Mutating a nanobody against an Amycolatopsis DUF4129 protein

The target is a DUF4129 domain-containing protein from Amycolatopsis.

Target sequence: MAYVAVCAGPLVGFWLASKLPRLADALVDHYRSRRPVPEGPPIERIAADLRRVRLALERIPPRAPALRRRATEQAYDALLAQACRAVGEPQWLDTVPEGLEHEAERLRVEESLHRCGILR

Starting nanobody, numbered sequentially rather than by an antibody scheme: QVQLVESGGGSVQAGGSLRLSCAASGNTSRILLMGWFRQAPGKEREGVAALRTSNGNTYYADSVKGRFTVSLDNAKNTVYLQMNSLKPEDTALYYCAAVLRGTLPPTSPRNGFFYWGQGTQVTVSA

The two are predicted to dock like this:
């Protein structure tokens, strides 16, 4: 099968060169207009990580140290924000004050990502 | 839309107890979080306690942990705040608040996440 994804043509010699990482990154970003810039992991990996960390949060024993719960929640929020950037949804997890507003924003983001097919 | 109606506010002496109620009506099946905020004069509104309706998980501000308990009666769509060992610094206007599924954020997320009740006054004298 011809290497169609990088044919601006004839760009064949260009992807075959080992020096193409910079150019390939630019072309991939250009053709994937959905996610133009800093190379985050693919949305499928983000979704898998979200499911894994959500399960880990649910399985933290009640007697576990509070630091473990906080660290796991921070990881979850980072993944939520990353997913939002990948799909172009707004989120304010890093700007709302700690407390009920933060809980409310987390719930809103989970619902938004659910509608996008990313969560559950 | 939902409507939230608070009750149970009043005046007590320090060390006393009050129980606030908040009945939700309308499109209550979409409620994701119910809880309580308070605002003392000259201060910013602060979150006090909340309950996530899907799993019963609760959240409390550090200043009220061990003294306040939030609970939910699903049959009545009513959230309660049991306030024990009240202190003068608990004096505030207490608001019921709810987050609904499908609520879009406003330009300022601080004000647009919540549907609000009218508030009920709690006064704790020394």
């Amino acid at each position: 099968m011809a290497y169609v994804a990088v044919c601006a043509g004839p760009l064949v010699g260009f992807w075959l060169a080992s020096k193409l990482p910079r150019l390939a990154d630019a072309l991939v970003d250009h053709y994937r207009s959905r996610r133009p810039v800093p190379e985050g992991p693919p949305i499928e990996r983000i979704a898998a990580d979200l499911r894994r960390v959500r399960l880990a949060l649910e399985r933290i024993p009640p007697r576990a140290p509070a630091l473990r719960r906080r660290a796991t929640e921070q990881a979850y929020d980072a993944l939520l924000a990353q997913a939002c950037r990948a799909v172009g949804e707004p989120q304010w997890l890093d700007t709302v004050p700690e407390g009920l507003e933060h809980e409310a924003e987390r719930l809103r983001v989970e619902e938004s990502l659910h509608r996008c097919g990313i969560l559950r | 839309q939902v409507q939230l109606v608070e009750s149970g506010g009043g005046s007590v002496q320090a060390g006393g107890s009050l129980r606030l109620s908040c009945a939700a009506s309308g499109n209550t099946s979409r409620i994701l979080l119910m809880g309580w905020f308070r605002q003392a004069p000259g201060k910013e509104r602060e979150g006090v306690a909340a309950l996530r309706t899907s799993n019963g998980n609760t959240y409390y501000a550090d200043s009220v942990k061990g003294r306040f308990t939030v609970s939910l009666d699903n049959a009545k769509n009513t959230v309660y705040l049991q306030m024990n060992s009240l202190k003068p610094e608990d004096t505030a206007l207490y608001y019921c608040a709810a987050v609904l599924r499908g609520t879009l954020p406003p330009t300022s997320p601080r004000n647009g996440f919540f549907y609000w009740g009218q508030g009920t006054q709690v006064t704790v004298s020394a």

All structures and changes in binding described here are computational predictions, and none has been confirmed by measurement.

Round 1 makes the mutation L104Q in the binder's CDR3 loop, and the complex is predicted to stay about as stable as before. Neither leucine nor the more polar glutamine keeps a lasting contact with the target, so there is apparently little to gain or lose. The starting design remains the template, the best design so far, on which each new variant is built.

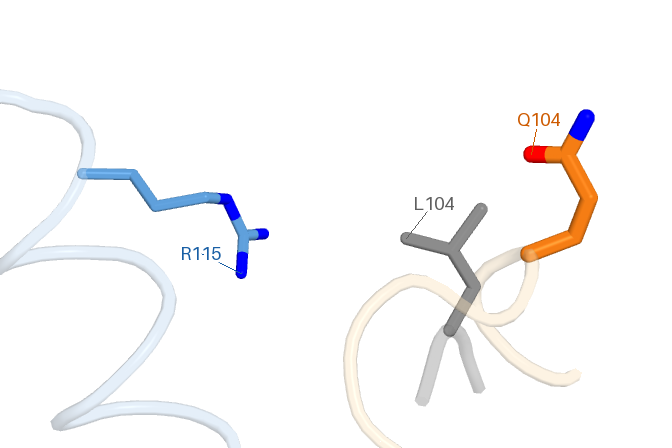
L104Q near target Arg115, with the old side chain in gray, the new one in orange and the target in blue. Each close-up shows one of several predicted models, with close polar atoms joined by dashes; the text counts only contacts that most of the models share.

Round 2 combines R52Y and Y59W in CDR2, and the predicted binding verdict is an improvement. Binder Arg52 lies against target Leu107 and forms a salt bridge with Glu110. Tyr52 gives up that bridge but keeps Leu107, and both rests against and hydrogen-bonds to target Glu103. Binder Trp59 covers target Gly99 and Leu100, as Tyr59 does, and its larger ring system also reaches Glu103.

Elsewhere, binder Leu33 loses target Ala104, and binder Pro105 draws away from target Trp92 and Arg108. Better coverage around Glu103 may outweigh these losses, although this round cannot divide the credit between the mutations. Both are carried forward in the new template.

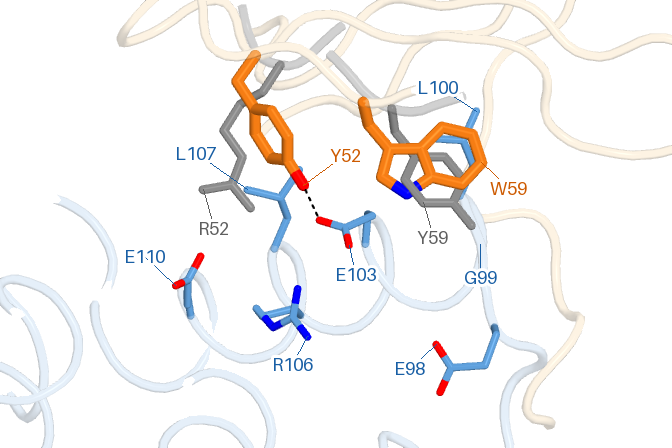
R52Y and Y59W among target residues including Gly99, Leu100, Glu103, Leu107 and Glu110.

In round 3 the binder is altered by S108R in CDR3, and its modelled grip on the target is kept much as it was. Ser108 has no regular partner, whereas the long arginine side chain leans on target Trp92. Binder Pro109 meanwhile loses its own contact with that ring, so one interaction may simply replace another. The template keeps serine.

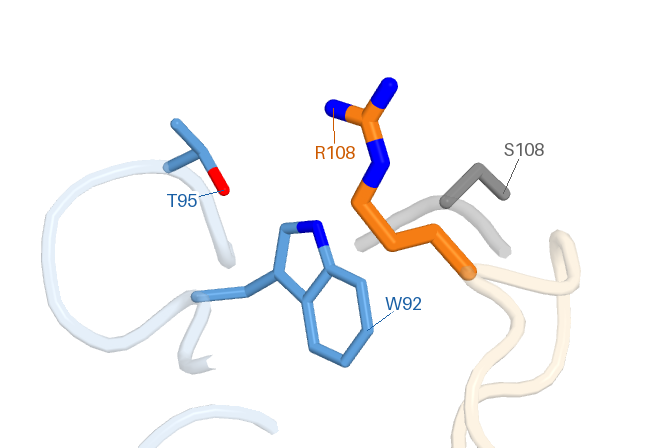
S108R beside target Trp92 and Thr95.

Round 4 pairs L33R in CDR1 with L104T in CDR3. Owing to these mutations, the complex is predicted to weaken greatly. In the template, binder Leu33 sits against target Leu107, while binder Leu104 only grazes target Arg108. The variant cannot be placed reliably on the target, so its contacts are unknown. A charge forced into a hydrophobic contact at position 33 is a plausible cause, but neither mutation is tested alone. Both are discarded.

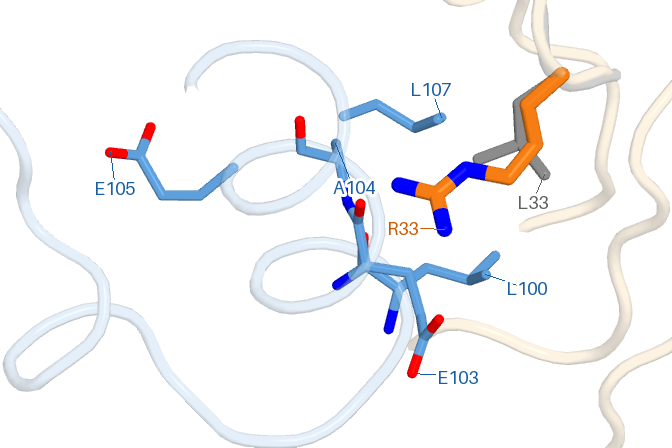
L33R laid onto the template's pose, with target Leu100, Glu103, Ala104, Glu105 and Leu107.

For round 5, with L104Y in the binder, the computed verdict is steady binding. Tyrosine brushes target Arg108 just as lightly as leucine does. A larger side chain usually helps only if it has a surface to lie against, and this CDR3 position seems to offer little. The template is unchanged.

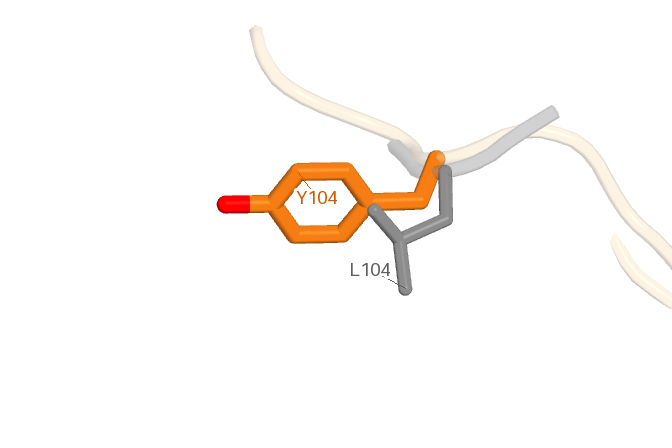
L104Y, with no target residue close enough to be drawn.

Round 6 alters CDR3 by R110S and F113W, leaving the predicted grip about the same. Binder Arg110 skims target Pro97 and Glu101, and serine loses these marginal contacts. Binder Phe113 lies against target Ala104, Glu105 and Arg108; tryptophan keeps the first two and exchanges Arg108 for Val96. The backbone of binder Gly102 also gains a hydrogen bond to target Glu111. The gains and losses appear to balance, and neither mutation is retained.

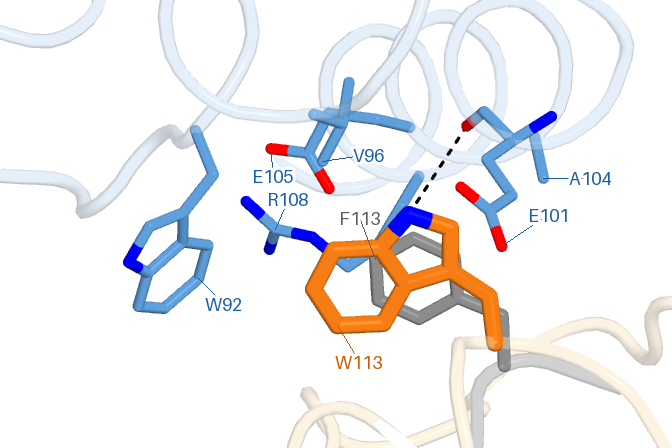
F113W with target Trp92, Val96, Glu101, Ala104, Glu105 and Arg108.

With P106S in round 7, the complex is expected to hold together as before. Pro106, in the binder's CDR3, rests on target Trp92 and Arg108, while serine only just reaches Trp92. Binder Tyr52 also fits less closely against target Glu103. The contacts do not explain why these losses cost so little, and the template stays as it is.

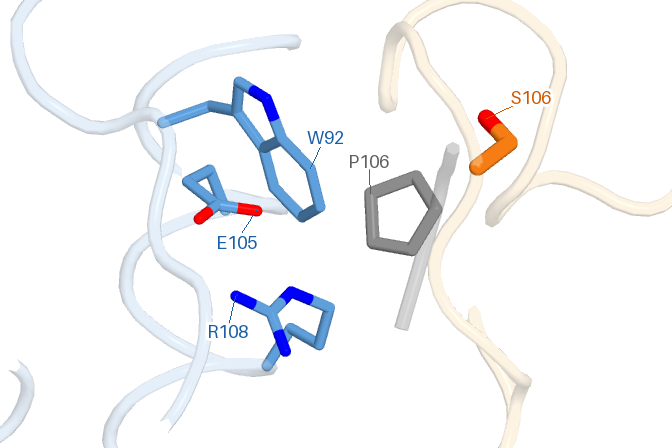
P106S beside target Trp92, Glu105 and Arg108.

Round 8 swaps the CDR2 aromatics through Y52W and W59Y, and the verdict on predicted binding is that it worsens. Binder Trp52 still meets target Glu103 and Leu107 but lacks the hydrogen bond that Tyr52 makes to Glu103. Binder Tyr59 keeps target Gly99 and Leu100 and adds a hydrogen bond to the Leu100 backbone, yet no longer reaches Glu103. Either mutation could be responsible, but the same two rings are evidently not interchangeable between these sites. The swap is dropped.

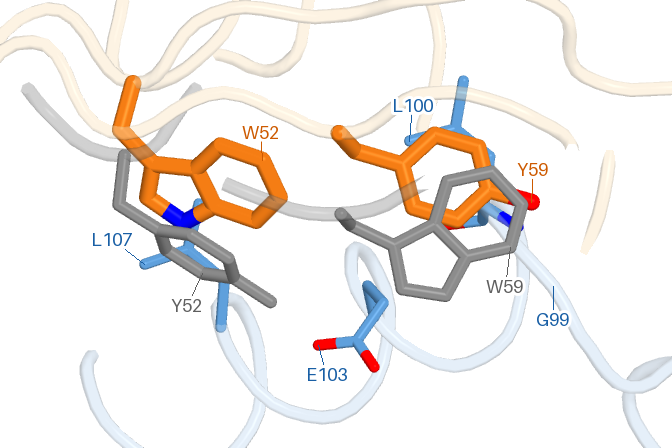
Y52W and W59Y with target Gly99, Leu100, Glu103 and Leu107.

In round 9 the binder is altered by T107L in CDR3, and its computed hold is essentially unchanged. Thr107 has only a glancing contact with target Trp92, and leucine finds no steady partner, while binder Tyr52 eases away from target Glu103. Extra hydrophobic surface probably earns nothing here because the target does not bury it. The template keeps threonine.

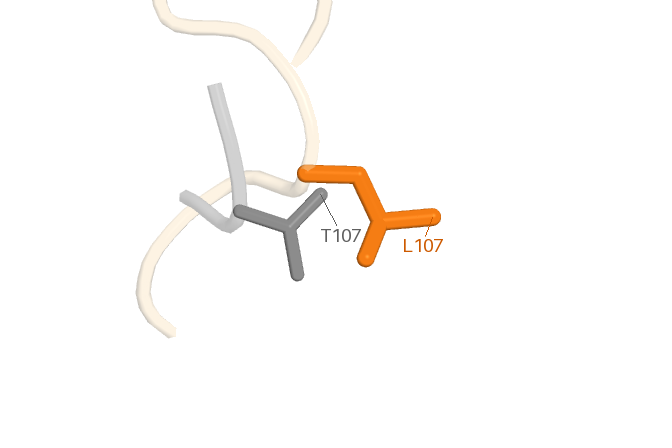
T107L, with no target residue within drawing range.

Round 10 introduces R101Y and P109I, both in CDR3. Owing to the pair, the modelled complex weakens sharply. Binder Arg101 forms a salt bridge with target Glu111; tyrosine touches Glu111 and Arg115 but has no charge to pair with the glutamate. Binder Pro109 contacts target Trp92 and Val96, of which isoleucine keeps only Trp92.

The whole binder also shifts, bringing its Leu32 onto target Glu111 and its Phe113 onto target Trp92, and loosening the fit of its Tyr52 against target Glu103. Loss of the positive charge is a reasonable suspect, although the loop also loses a proline that may help to shape it. Neither mutation is kept.

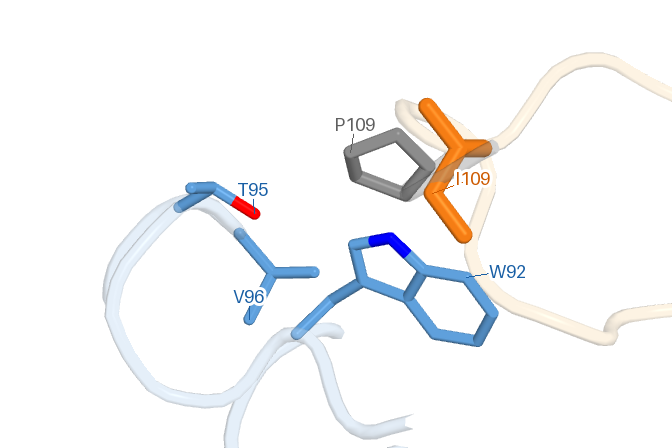
P109I beside target Trp92, Thr95 and Val96.

For round 11, with Y52N in CDR2, the predicted verdict is little change in binding. Asparagine keeps the contact with target Leu107 but loses both the packing and the hydrogen bond at Glu103. In possible compensation, binder Leu32, Leu33 and Phe113 pick up target Glu111, Ala104 and Trp92, respectively. The hydrogen bond from Tyr52 thus seems dispensable while binder Trp59 is present. The template retains tyrosine.

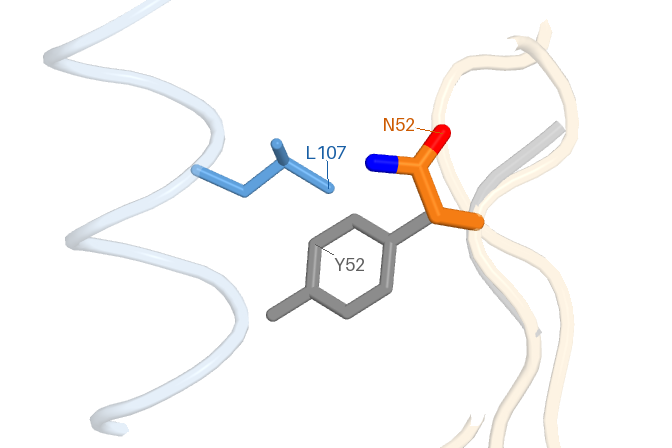
Y52N beside target Leu107, with the template laid onto the variant's pose.

Round 12 alters CDR3 by P105S and P106A, and the binder's expected grip stays much as it was. Position 105 grazes target Arg108 as either proline or serine. At position 106, the close contact of proline with target Trp92 and Arg108 gives way to faint contacts of alanine with those residues and Pro90. Binder Gly102 gains its backbone hydrogen bond to target Glu111, which may offset the looser fit. Neither proline appears essential, though both stay in the template.

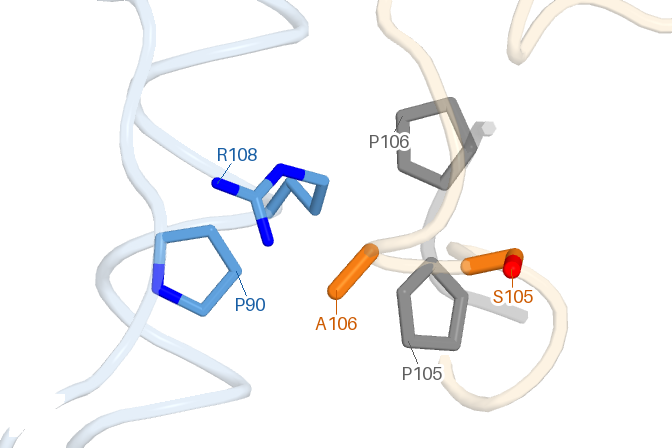
P105S and P106A near target Pro90 and Arg108, with the template laid onto the variant's pose.

Owing to Y52I and W59Y, the CDR2 mutations of round 13, the complex is predicted to weaken. Binder Ile52 keeps target Leu107 and loses Glu103. Binder Tyr59 contacts target Gly99, Leu100 and Glu103 and hydrogen-bonds to the Leu100 backbone, while binder Leu32 gains target Glu111. The pair is not adopted.

These contacts alone do not account for the decline, but a comparison helps. Rounds 8 and 13 both replace Trp59 with tyrosine and both fare worse, whereas round 11 changes only position 52 and holds level. This suggests that the broad indole surface matters, although W59Y is not tested by itself.

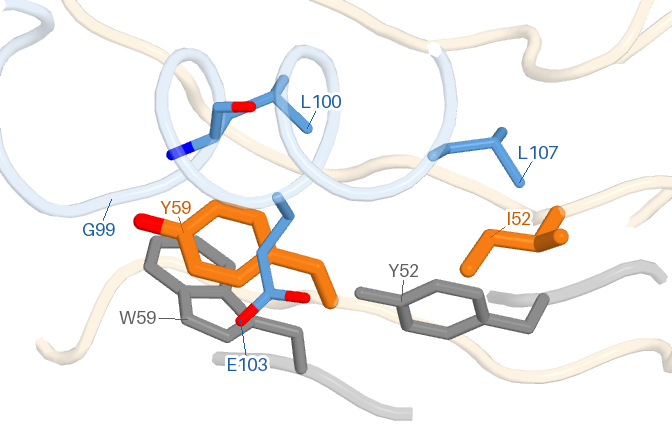
Y52I and W59Y with target Gly99, Leu100, Glu103 and Leu107.

Round 14 places W59E in the binder, and the computed verdict is far worse binding. Trp59 spans target Gly99, Leu100 and Glu103, but the glutamate variant yields no trustworthy arrangement from which to read contacts. The mutation probably does double harm, removing the ring that covers Leu100 and bringing a negative charge toward Glu103. The template keeps tryptophan.

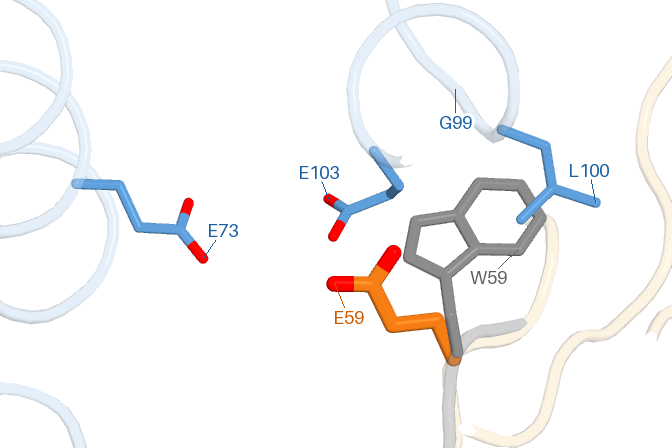
W59E laid onto the template's pose, with target Glu73, Gly99, Leu100 and Glu103.

In round 15 the binder is altered by R110P in CDR3, and its predicted hold remains about the same. The slight contacts of arginine with target Pro97 and Glu101 disappear, and proline makes no lasting ones. As with serine in round 6, the result suggests that this side chain contributes little. The template is unchanged.

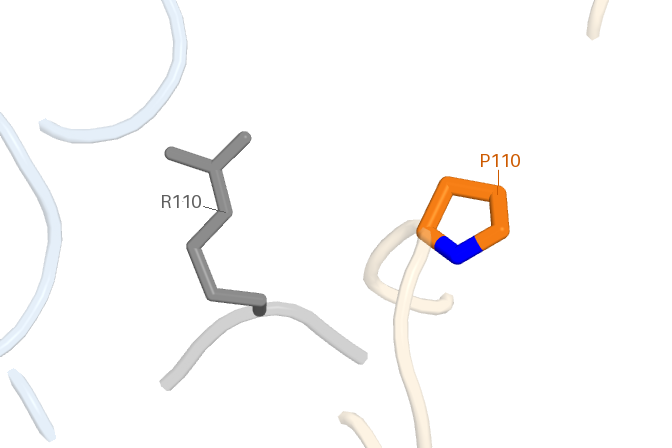
R110P, with the template laid onto the variant's pose and no target residue near enough to be drawn.

Owing to F113Y, the CDR3 mutation of round 16, the complex is predicted to strengthen greatly. Like phenylalanine, tyrosine lies against target Ala104 and Glu105, but it exchanges Arg108 for Val96 and forms a hydrogen bond to Glu105. Binder Gly102 gains the backbone hydrogen bond to target Glu111, binder Pro105 settles against target Arg108, and binder Pro109 leaves target Trp92.

The Trp113 variant of round 6, which also carries R110S, makes the same Val96 contact and Gly102 bond without benefit. The likeliest difference is therefore the tyrosine hydroxyl, which can donate a hydrogen bond to the Glu105 carboxylate while the ring stays against the helix. F113Y joins the template.

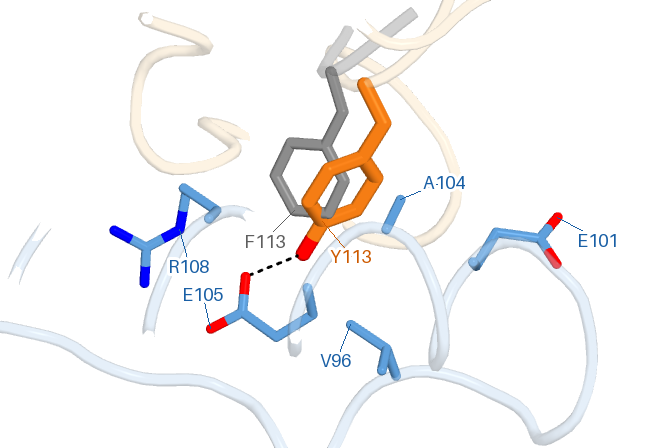
F113Y with target Val96, Glu101, Ala104, Glu105 and Arg108.

For round 17, with R101N in CDR3, the predicted verdict is much poorer binding. In this template binder Arg101 only brushes target Glu111. Asparagine instead hydrogen-bonds to target Arg115, and binder Tyr52 loses its close fit against target Glu103. So light an original contact does not explain so large a loss. However, both this round and round 10 remove the positive charge, which may attract the glutamate-rich target helix even without a steady salt bridge. Arginine is retained.

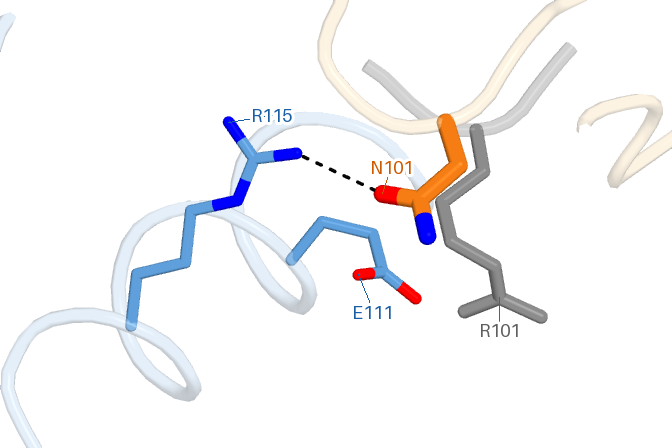
R101N beside target Glu111 and Arg115.

The best design overall is the template from round 16, which carries R52Y, Y59W and F113Y and is predicted to bind far better than the starting nanobody. Its interface is modelled with confidence.

Final sequence: QVQLVESGGGSVQAGGSLRLSCAASGNTSRILLMGWFRQAPGKEREGVAALYTSNGNTWYADSVKGRFTVSLDNAKNTVYLQMNSLKPEDTALYYCAAVLRGTLPPTSPRNGYFYWGQGTQVTVSA

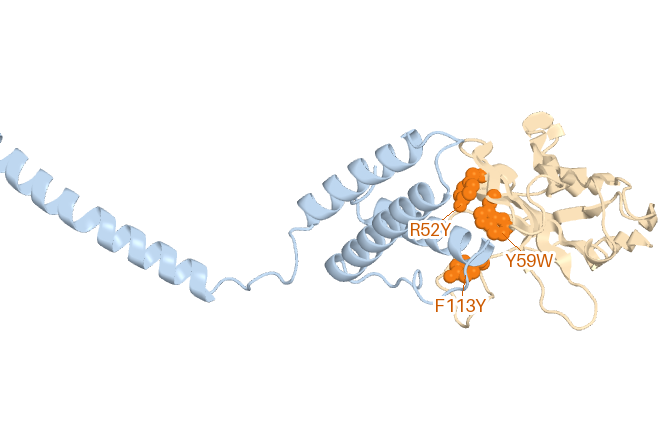
The whole final complex, with the target in pale blue, the binder in pale orange and the side chains of R52Y, Y59W and F113Y as orange spheres.

The predictions favor a binder that covers the nonpolar residues of the target helix, Leu100, Ala104 and Leu107, while offering polar partners to the surrounding glutamates. The clearest preferences in the binder are tyrosine at 113, bonded to target Glu105; tryptophan at 59, spread over target Gly99, Leu100 and Glu103; and arginine at 101, near target Glu111. Binder position 52 touches target Leu107 with every side chain tried and accepts tyrosine or asparagine about equally. Binder Leu33, Phe37, Ala50 and Phe114 complete the hydrophobic cover, although the last three are untested by mutation.

The predictions disfavor glutamate at binder position 59 and removal of Arg101, and, less certainly, tyrosine at 59 or arginine at 33. Mutations confined to binder positions 104 to 108 and 110 make little difference, so added bulk along that stretch of CDR3 is expected to offer less than a well-placed hydrogen bond from a ring already seated on the helix.